# Designing a nanobody against a betaproteobacterial phosphatase-domain protein

The target is a tyrosine-specific protein phosphatase domain-containing protein from Betaproteobacteria.

Target sequence: MTSRLKAVIDELYRPAQRRKVFALSRAEAESLPRLPTTAVISITAPERPPANLDGFEHLLRLSFADVDHLGIELSARAREKVSKAFTVDQAEQVLSFVTGLPPGILSIVAHCEGGYSRSCAVAYVLNELYGYTVEFERLQNANPSVVKMLRKAAATHTKR

Starting nanobody, numbered sequentially along the chain: EVQLVESGGGLVQTGDSLRLSCAASGSDLDIPPMAWFRQAPGKQRELVARVYLGGDTEYADFAKVRFTISRDTAKQTVYLQMSSLRPEDTAVYYCAVRVWFTLYWGQGTQVTVSS

Here is the predicted structure of the unmutated complex.
Amino acid sequence: MTSRLKAVIDELYRPAQRRKVFALSRAEAESLPRLPTTAVISITAPERPPANLDGFEHLLRLSFADVDHLGIELSARAREKVSKAFTVDQAEQVLSFVTGLPPGILSIVAHCEGGYSRSCAVAYVLNELYGYTVEFERLQNANPSVVKMLRKAAATHTKR
Amino acid sequence: EVQLVESGGGLVQTGDSLRLSCAASGSDLDIPPMAWFRQAPGKQRELVARVYLGGDTEYADFAKVRFTISRDTAKQTVYLQMSSLRPEDTAVYYCAVRVWFTLYWGQGTQVTVSS
Repeated sequence: MTSRLKAVIDELYRPAQRRKVFALSRAEAESLPRLPTTAVISITAPERPPANLDGFEHLLRLSFADVDHLGIELSARAREKVSKAFTVDQAEQVLSFVTGLPPGILSIVAHCEGGYSRSCAVAYVLNELYGYTVEFERLQNANPSVVKMLRKAAATHTKR
Repeated sequence: EVQLVESGGGLVQTGDSLRLSCAASGSDLDIPPMAWFRQAPGKQRELVARVYLGGDTEYADFAKVRFTISRDTAKQTVYLQMSSLRPEDTAVYYCAVRVWFTLYWGQGTQVTVSS
């Protein structure tokens, strides 16, 4: 177990004035203690089976490819993934899940396969929208299209 | 490129109120979190207040009672209403906004509170 993962686990137990969100890999998220105070946003690649997350009481499962589909230039590999990209409906699911969490939730864990892109985008936007505490130094590779779509969904969601 | 313009500073007396404004402009601004910081002579810059896109606010302990941050999203403007001002509130007040992973600062506006 890495020192960072040990520190994250310690933080999952610790109350704070603001909720925290951690971006983790699939393997890291699967190894977490199943705390009733931890909510999980699970992002899996479309070709992968669901992550092993039984025991979490608050769990949102999403499946979409890691592609910057709103980007100006797409590689041939990226173009193959666009049909499985993050959707408006998935963005709304994220926001409804987060805003519907009970007050006893201390933390959100967002994971994707590697923990570097899709999950980081979710963490980044939860900080922007709701002030969740984040590890900014770990978010620099956040998927820009996921960020943009979550922001746009939030503008519509906030007006309601 | 984001530009921030602070206004509303000045010389006031202990007990007075003052409202600071910060207008943000730029070609591709989405709705970022906006914040006020302050720096007194010889001290480090410190957070005063922040407002998040979802409407939540965060205050430093010294500001919780006497200061109110608010935001007009249509005008891309954040305000800091300061009440019951004290000489220790004397500082340069800075507006800040994060766009992606870059933190932008205004030039600052001086607030001086005389006893």

All structures and effects on binding described here are predictions, and none has been measured.

Design 1. The nanobody receives two CDR2 swaps, Asp56Val and Glu58Asp, and predicted binding is greatly improved. Asp56 formed a salt bridge with target Arg18, which Glu58 only grazed. Now Asp58 takes over that bridge, while Val56 rests against target Tyr130. The pair probably helps by adding a hydrophobic contact without sacrificing the charge pairing. This design becomes the reference for further swaps.

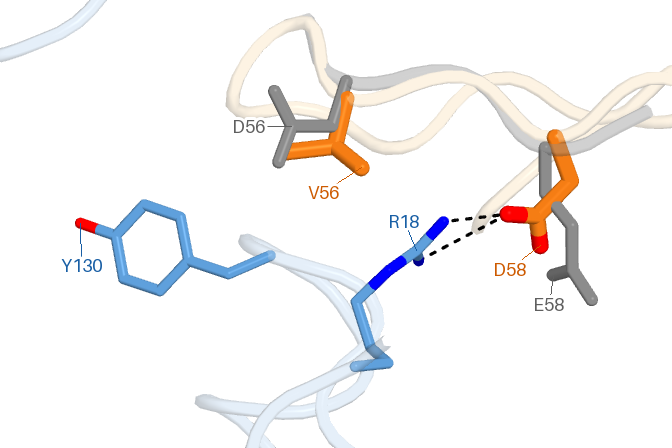
Asp56Val and Glu58Asp beside target Arg18 and Tyr130, with old side chains in gray, new ones in orange and target residues in blue. These views use one predicted model apiece and draw its polar contacts as dashes; a bond that most other predictions lack is treated as absent in the text.

Design 2. Ile31Tyr in CDR1 and Phe101Leu in CDR3 together underperform in silico. Ile31 had no lasting contact, and Tyr31 merely brushes target Glu128. Phe101 lay among target Tyr124, Phe136, Leu139 and Gln140, whereas leucine retains only Phe136 and Gln140. The smaller side chain may fill this largely hydrophobic patch less well. Design 1 remains the reference.

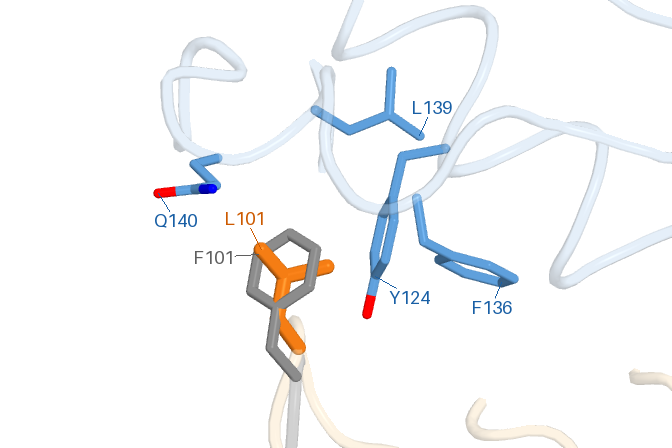
Phe101Leu among target Tyr124, Phe136, Leu139 and Gln140.

Design 3. With Leu53Arg in CDR2 and Arg98Val in CDR3, predicted binding is sharply reduced. Arg53 preserves leucine's backbone hydrogen bond to target Glu128 and its contact with Leu129. It adds a salt bridge to Glu128, but also approaches the like-charged target Arg151. Val98 loses the contact that the longer arginine made with target Phe136. Either the repulsion or the lost contact could be costly, and neither swap is kept.

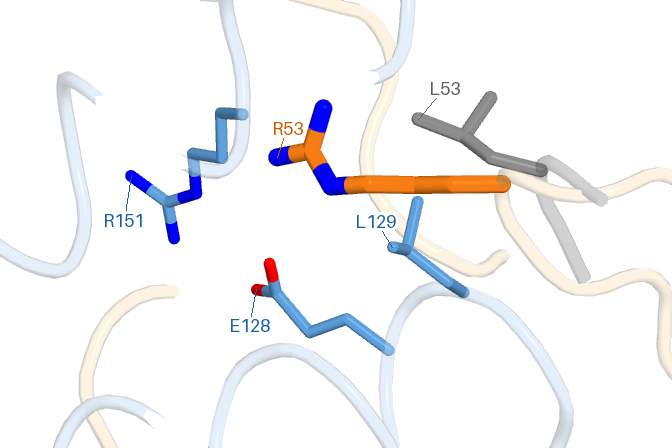
Leu53Arg near target Glu128, Leu129 and Arg151.

Design 4. Leu53Arg is paired with Gly54Ala, also in CDR2, and the design outperforms the reference in silico. Arg53 again bridges to target Glu128 while lying near Arg151. Ala54 keeps glycine's backbone hydrogen bond to target Leu129 and adds a methyl group against Leu129 and Tyr130. Nanobody Tyr52 also gains contact with Tyr130. Since Arg53 is tolerated here, Arg98Val becomes the likelier culprit in Design 3. Design 4 is the new reference.

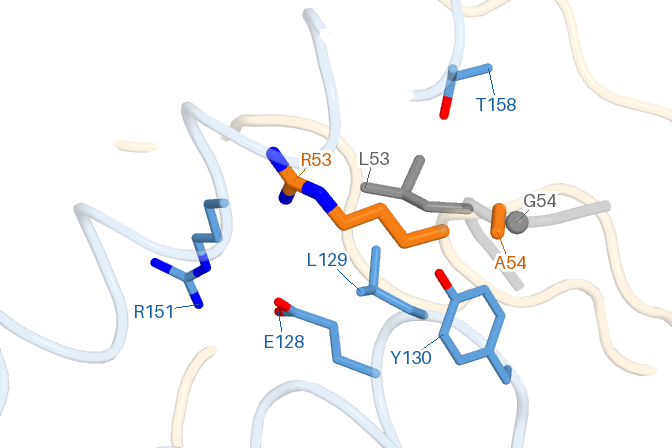
Leu53Arg and Gly54Ala beside target Glu128, Leu129, Tyr130 and Arg151.

Design 5. Combining Tyr52Asn in CDR2 with Phe101Gly in CDR3 leaves predicted binding greatly reduced. Tyr52 covered target Glu128, Tyr130 and Gly131, and Phe101 filled the patch around target Phe136. The variant cannot be placed reliably on the target, so its contacts are unknown, but removing both rings plausibly takes away too much buried surface. The reference stands.

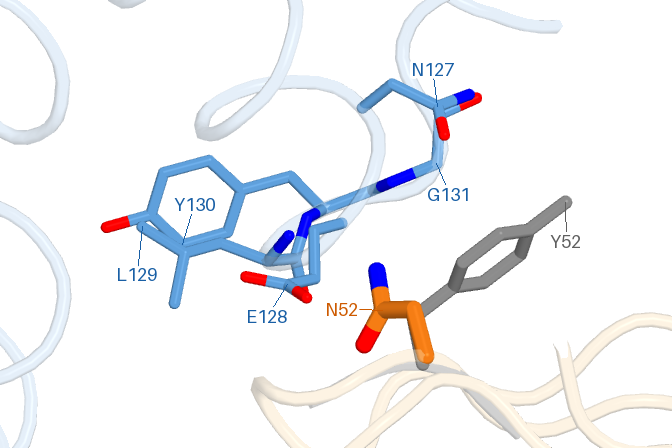
Tyr52Asn laid onto the reference pose, near target Glu128, Tyr130 and Gly131.

Design 6. The CDR2 swaps Tyr52Asn and Ala54Leu underperform by a wide margin in silico. Again no dependable binding geometry emerges. Asparagine cannot supply the broad face that Tyr52 presented to the target, and leucine may be too bulky where Ala54 sat against target Leu129 and Tyr130. Both swaps are dropped.

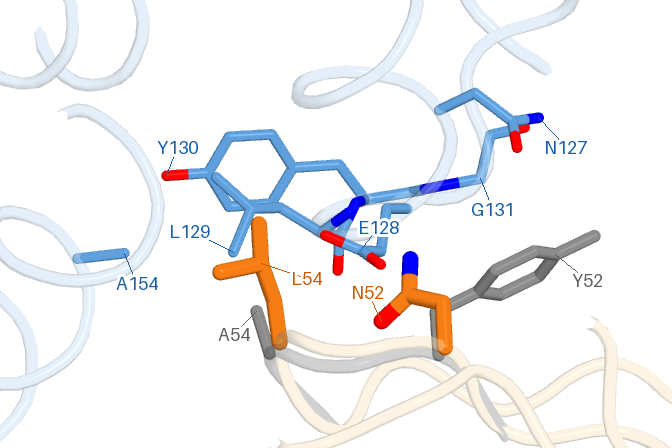
Tyr52Asn and Ala54Leu laid onto the reference pose, near target Leu129, Tyr130 and Gly131.

Design 7. Predicted binding is reduced when Gly55Pro in CDR2 accompanies Phe101Leu in CDR3. Neither glycine nor proline engages the target steadily. Leu101 reaches target Tyr124, Leu139 and Gln140 but misses Phe136. Nanobody Trp100 shifts from target Val147 to Ala142, and nanobody Asp30 gains a salt bridge to target Arg151. As in Design 2, leucine covers only part of phenylalanine's patch, although proline might also strain CDR2. Design 4 stays the reference.

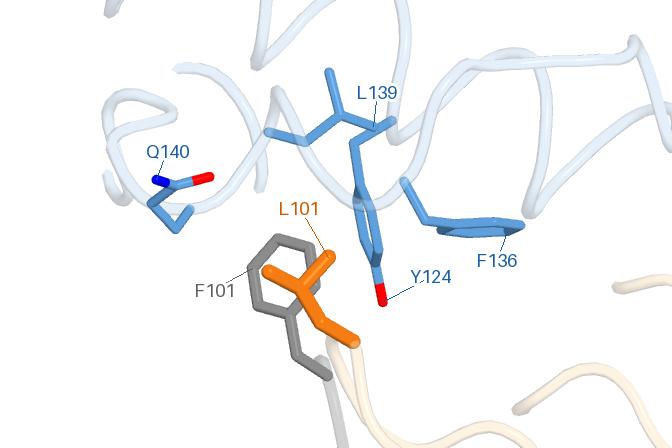
Phe101Leu with target Tyr124, Phe136, Leu139 and Gln140.

Design 8. Tyr52Leu in CDR2 and Val99Tyr in CDR3 give strongly reduced predicted binding. Leu52 still meets target Tyr130 and Gly131, trading Glu128 for Leu129, and Tyr99 loses valine's faint contact with target Tyr124. Nearby, nanobody Ala54 loses its backbone hydrogen bond to Leu129, and Val56 leaves Tyr130. The ring at position 52 may therefore help seat the whole loop. The swaps are discarded.

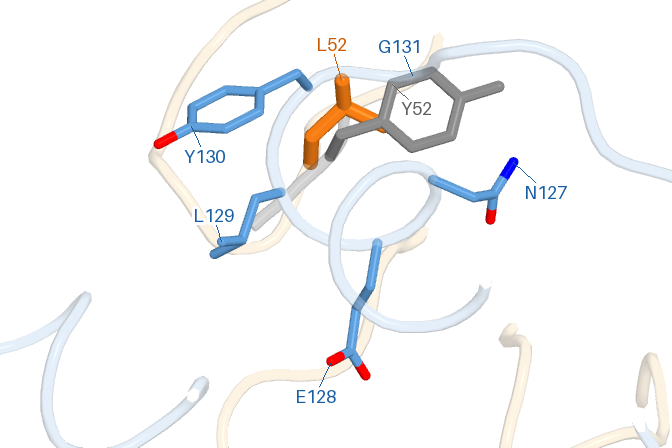
Tyr52Leu beside target Glu128, Leu129, Tyr130 and Gly131.

Design 9. A design carrying Pro33Asp in CDR1 and Arg98Lys in CDR3 badly underperforms in silico. Its position on the target is uncertain. Pro33 rested against target Glu128, so aspartate would bring like charges together. Lysine keeps the charge of Arg98 but lacks the flat guanidinium group that can lie against a ring such as target Phe136. The reference is retained.

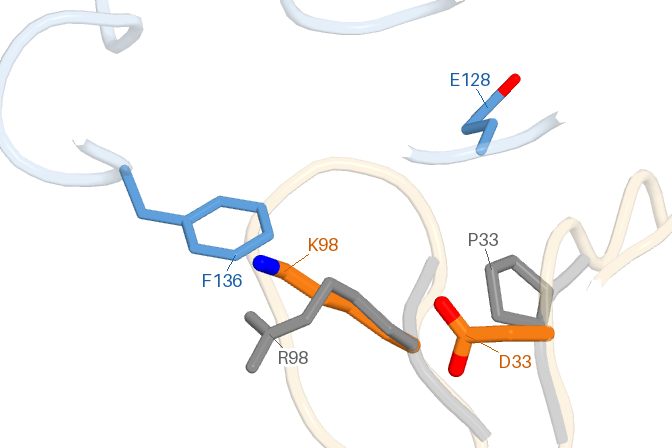
Arg98Lys and Pro33Asp with target Phe136 and Glu128.

Design 10. With Gly55Arg in CDR2 and Arg98Leu in CDR3, predicted binding is again much reduced. No trustworthy complex is obtained. Gly55 had no persistent contact to lose, though its flexibility may matter, while Arg98 lay against target Phe136. Together with Design 3, this suggests that a purely hydrophobic side chain is a poor substitute at 98. Neither swap carries forward.

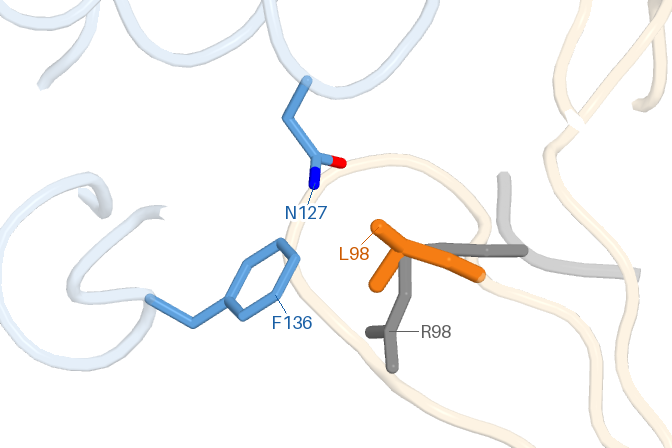
Arg98Leu near target Asn127 and Phe136.

Design 11. Thr57Phe in CDR2 and Phe101Tyr in CDR3 underperform the reference in silico. Thr57 did not engage the target, whereas the Phe57 backbone hydrogen-bonds to target Arg18. Tyr101 hydrogen-bonds to the backbone of target Leu139 and still touches Leu139 and Gln140, but gives up Tyr124 and Phe136. The new polar contacts apparently do not repay the lost aromatic ones. Design 4 remains in place.

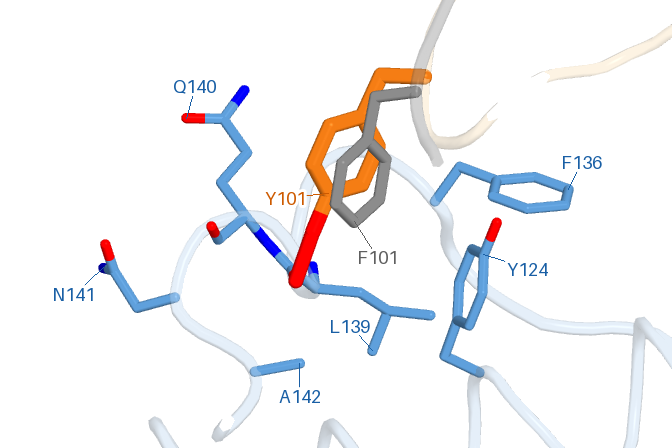
Phe101Tyr among target Tyr124, Phe136, Leu139 and Gln140.

Design 12. Predicted binding is improved by the CDR2 pair Tyr52Phe and Arg53Thr. Phe52 lets go of target Glu128 but stays against Tyr130 and Gly131. Thr53 forfeits arginine's salt bridge, keeps the backbone hydrogen bond to Glu128 and the Leu129 contact, and adds a hydrogen bond to the Glu128 backbone. In CDR1, Asp28 now forms a salt bridge with target Arg151, and Leu29 settles against Glu128 and Arg151. Removing the long, positive side chain may let CDR1 approach, though the two swaps cannot be separated. This design becomes the reference.

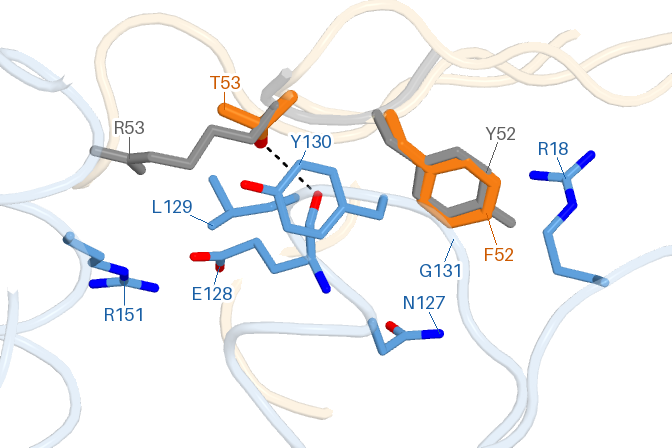
Tyr52Phe and Arg53Thr beside target Glu128, Leu129, Tyr130, Gly131 and Arg151.

Design 13. Pro33Lys in CDR1 with Val56Asp in CDR2 underperforms severely in silico. The modelled placement is unreliable. Lysine might be expected to pair with target Glu128, but it replaces the compact proline ring that rested there. Asp56 puts a charge where valine met target Tyr130. Because the starting nanobody docks with Asp56, suspicion falls more on Lys33. Both swaps are set aside.

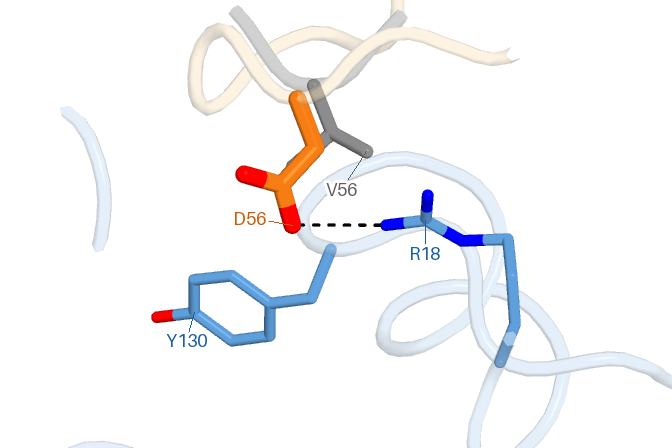
Val56Asp near target Arg18 and Tyr130.

Design 14. Phe52Asp and Thr57Lys, both in CDR2, leave predicted binding far below that of the reference. No clear binding mode is found. Aspartate replaces the ring against target Tyr130 and Gly131 with a small charged group that is costly to bury. Thr57 only skimmed target Arg18, which lysine could repel. Design 12 stays the reference.

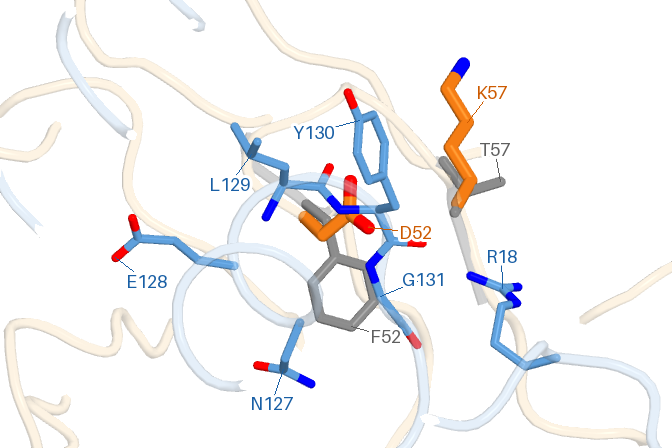
Phe52Asp and Thr57Lys laid onto the reference pose, near target Arg18, Tyr130 and Gly131.

Design 15. When CDR2 takes Phe52Tyr and Gly55Ile, predicted binding is reduced. Tyr52 regains target Glu128 alongside Tyr130 and Gly131. Ile55 loses glycine's light contact with target Leu129, and nanobody Ala54 also loses its side-chain contact there. Tyrosine served in earlier references, so a branched residue at 55 may be distorting the loop, though the hydroxyl could contribute. The reference does not change.

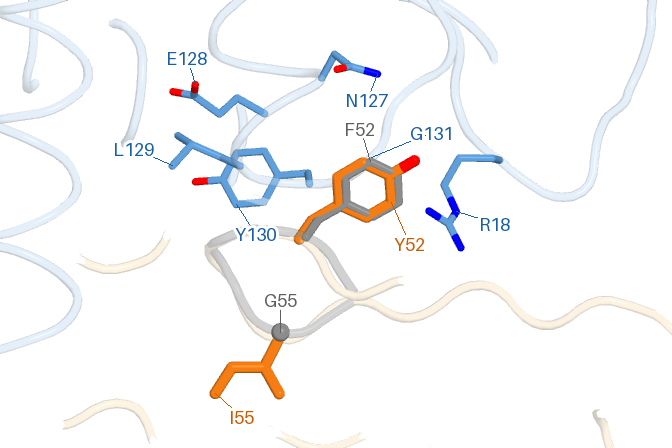
Phe52Tyr and Gly55Ile near target Glu128, Leu129, Tyr130 and Gly131.

Design 16. Phe52Met in CDR2 combined with Arg98Lys in CDR3 underperforms in silico. Met52 keeps target Tyr130 and Gly131 and adds Glu128. Lys98 still touches target Phe136 but lacks the hydrogen bond that Arg98 makes to target Asn127 in the reference. Gains elsewhere, including a hydrogen bond from nanobody Arg50 to the Gly131 backbone, apparently fail to compensate. Lys98 permits docking here, which points to Asp33 as the greater problem in Design 9. Neither swap is adopted.

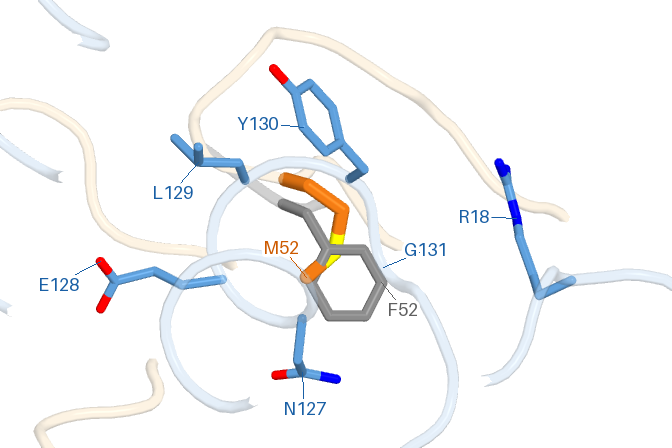
Phe52Met beside target Glu128, Tyr130 and Gly131.

Design 17. Pro33Glu in CDR1 and Thr53Arg in CDR2 produce greatly reduced predicted binding. The nanobody has no well-defined position on the target. Glutamate would face the like-charged target Glu128, and arginine removes the threonine hydroxyl that could bond to the Glu128 backbone. Since Design 4 accommodates Arg53, losing Pro33 is probably the larger cost. The reference holds.

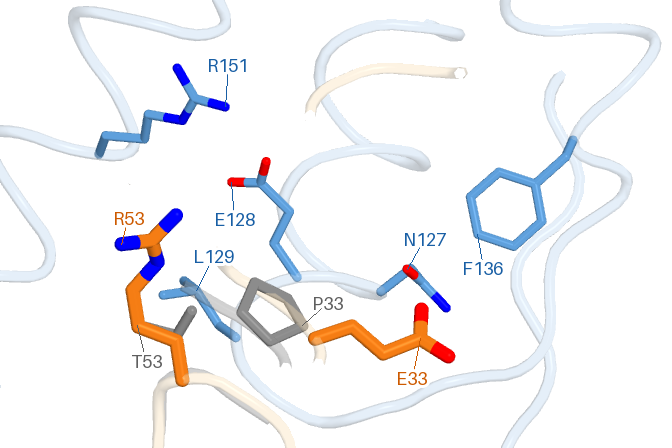
Thr53Arg and Pro33Glu near target Glu128, Leu129 and Arg151.

Design 18. The CDR2 swaps Phe52Leu and Val56Ala heavily underperform in silico. The complex is too uncertain to assign contacts. Phe52 and Val56 both leaned on target Tyr130, and shrinking them together plausibly leaves that ring poorly covered. Both swaps are rejected.

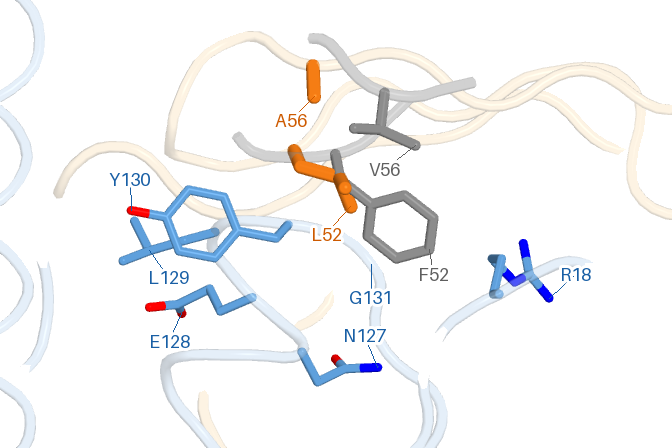
Phe52Leu and Val56Ala near target Tyr130 and Gly131.

Design 12 is the best overall, with a confidently modelled interface and greatly improved predicted binding relative to the start. It carries Tyr52Phe, Leu53Thr, Gly54Ala, Asp56Val and Glu58Asp.

Final nanobody: EVQLVESGGGLVQTGDSLRLSCAASGSDLDIPPMAWFRQAPGKQRELVARVFTAGVTDYADFAKVRFTISRDTAKQTVYLQMSSLRPEDTAVYYCAVRVWFTLYWGQGTQVTVSS

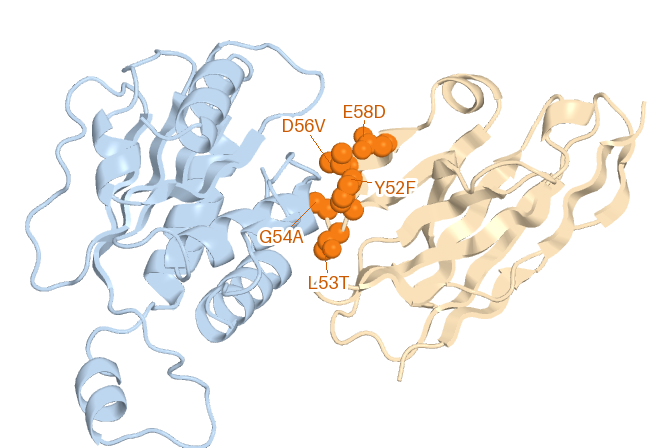
The whole final complex, with the target in pale blue, the nanobody in pale orange and side chains that differ from the start as orange spheres.

The predictions favor a CDR2 that fits closely along the target's helical Glu128, Leu129 and Tyr130 and the adjoining loop residue Gly131. That means an aromatic ring at nanobody position 52, threonine at 53 and alanine at 54, with the backbones of 53 and 54 hydrogen-bonded to the target. Glycine at 55 and valine at 56, against Tyr130, complete the fit. Acidic nanobody residues suit the target's arginines, with Asp58 meeting Arg18 and Asp28 meeting Arg151. Leu29 and Pro33 provide nonpolar surfaces against target Glu128.

In CDR3, the predictions favor Arg98 for target Asn127 and Phe136, and Phe101 for the patch formed by target Tyr124, Phe136, Leu139 and Gln140. Trp100, never varied, lies against target Tyr124 and Val147.

The changes to avoid are charges at 33, non-aromatic residues at 52, smaller or charged residues at 56, and replacements for Gly55, Arg98 or Phe101. Because swaps always come in pairs, these preferences are inferences, firmest where a position gives similar results with different partners.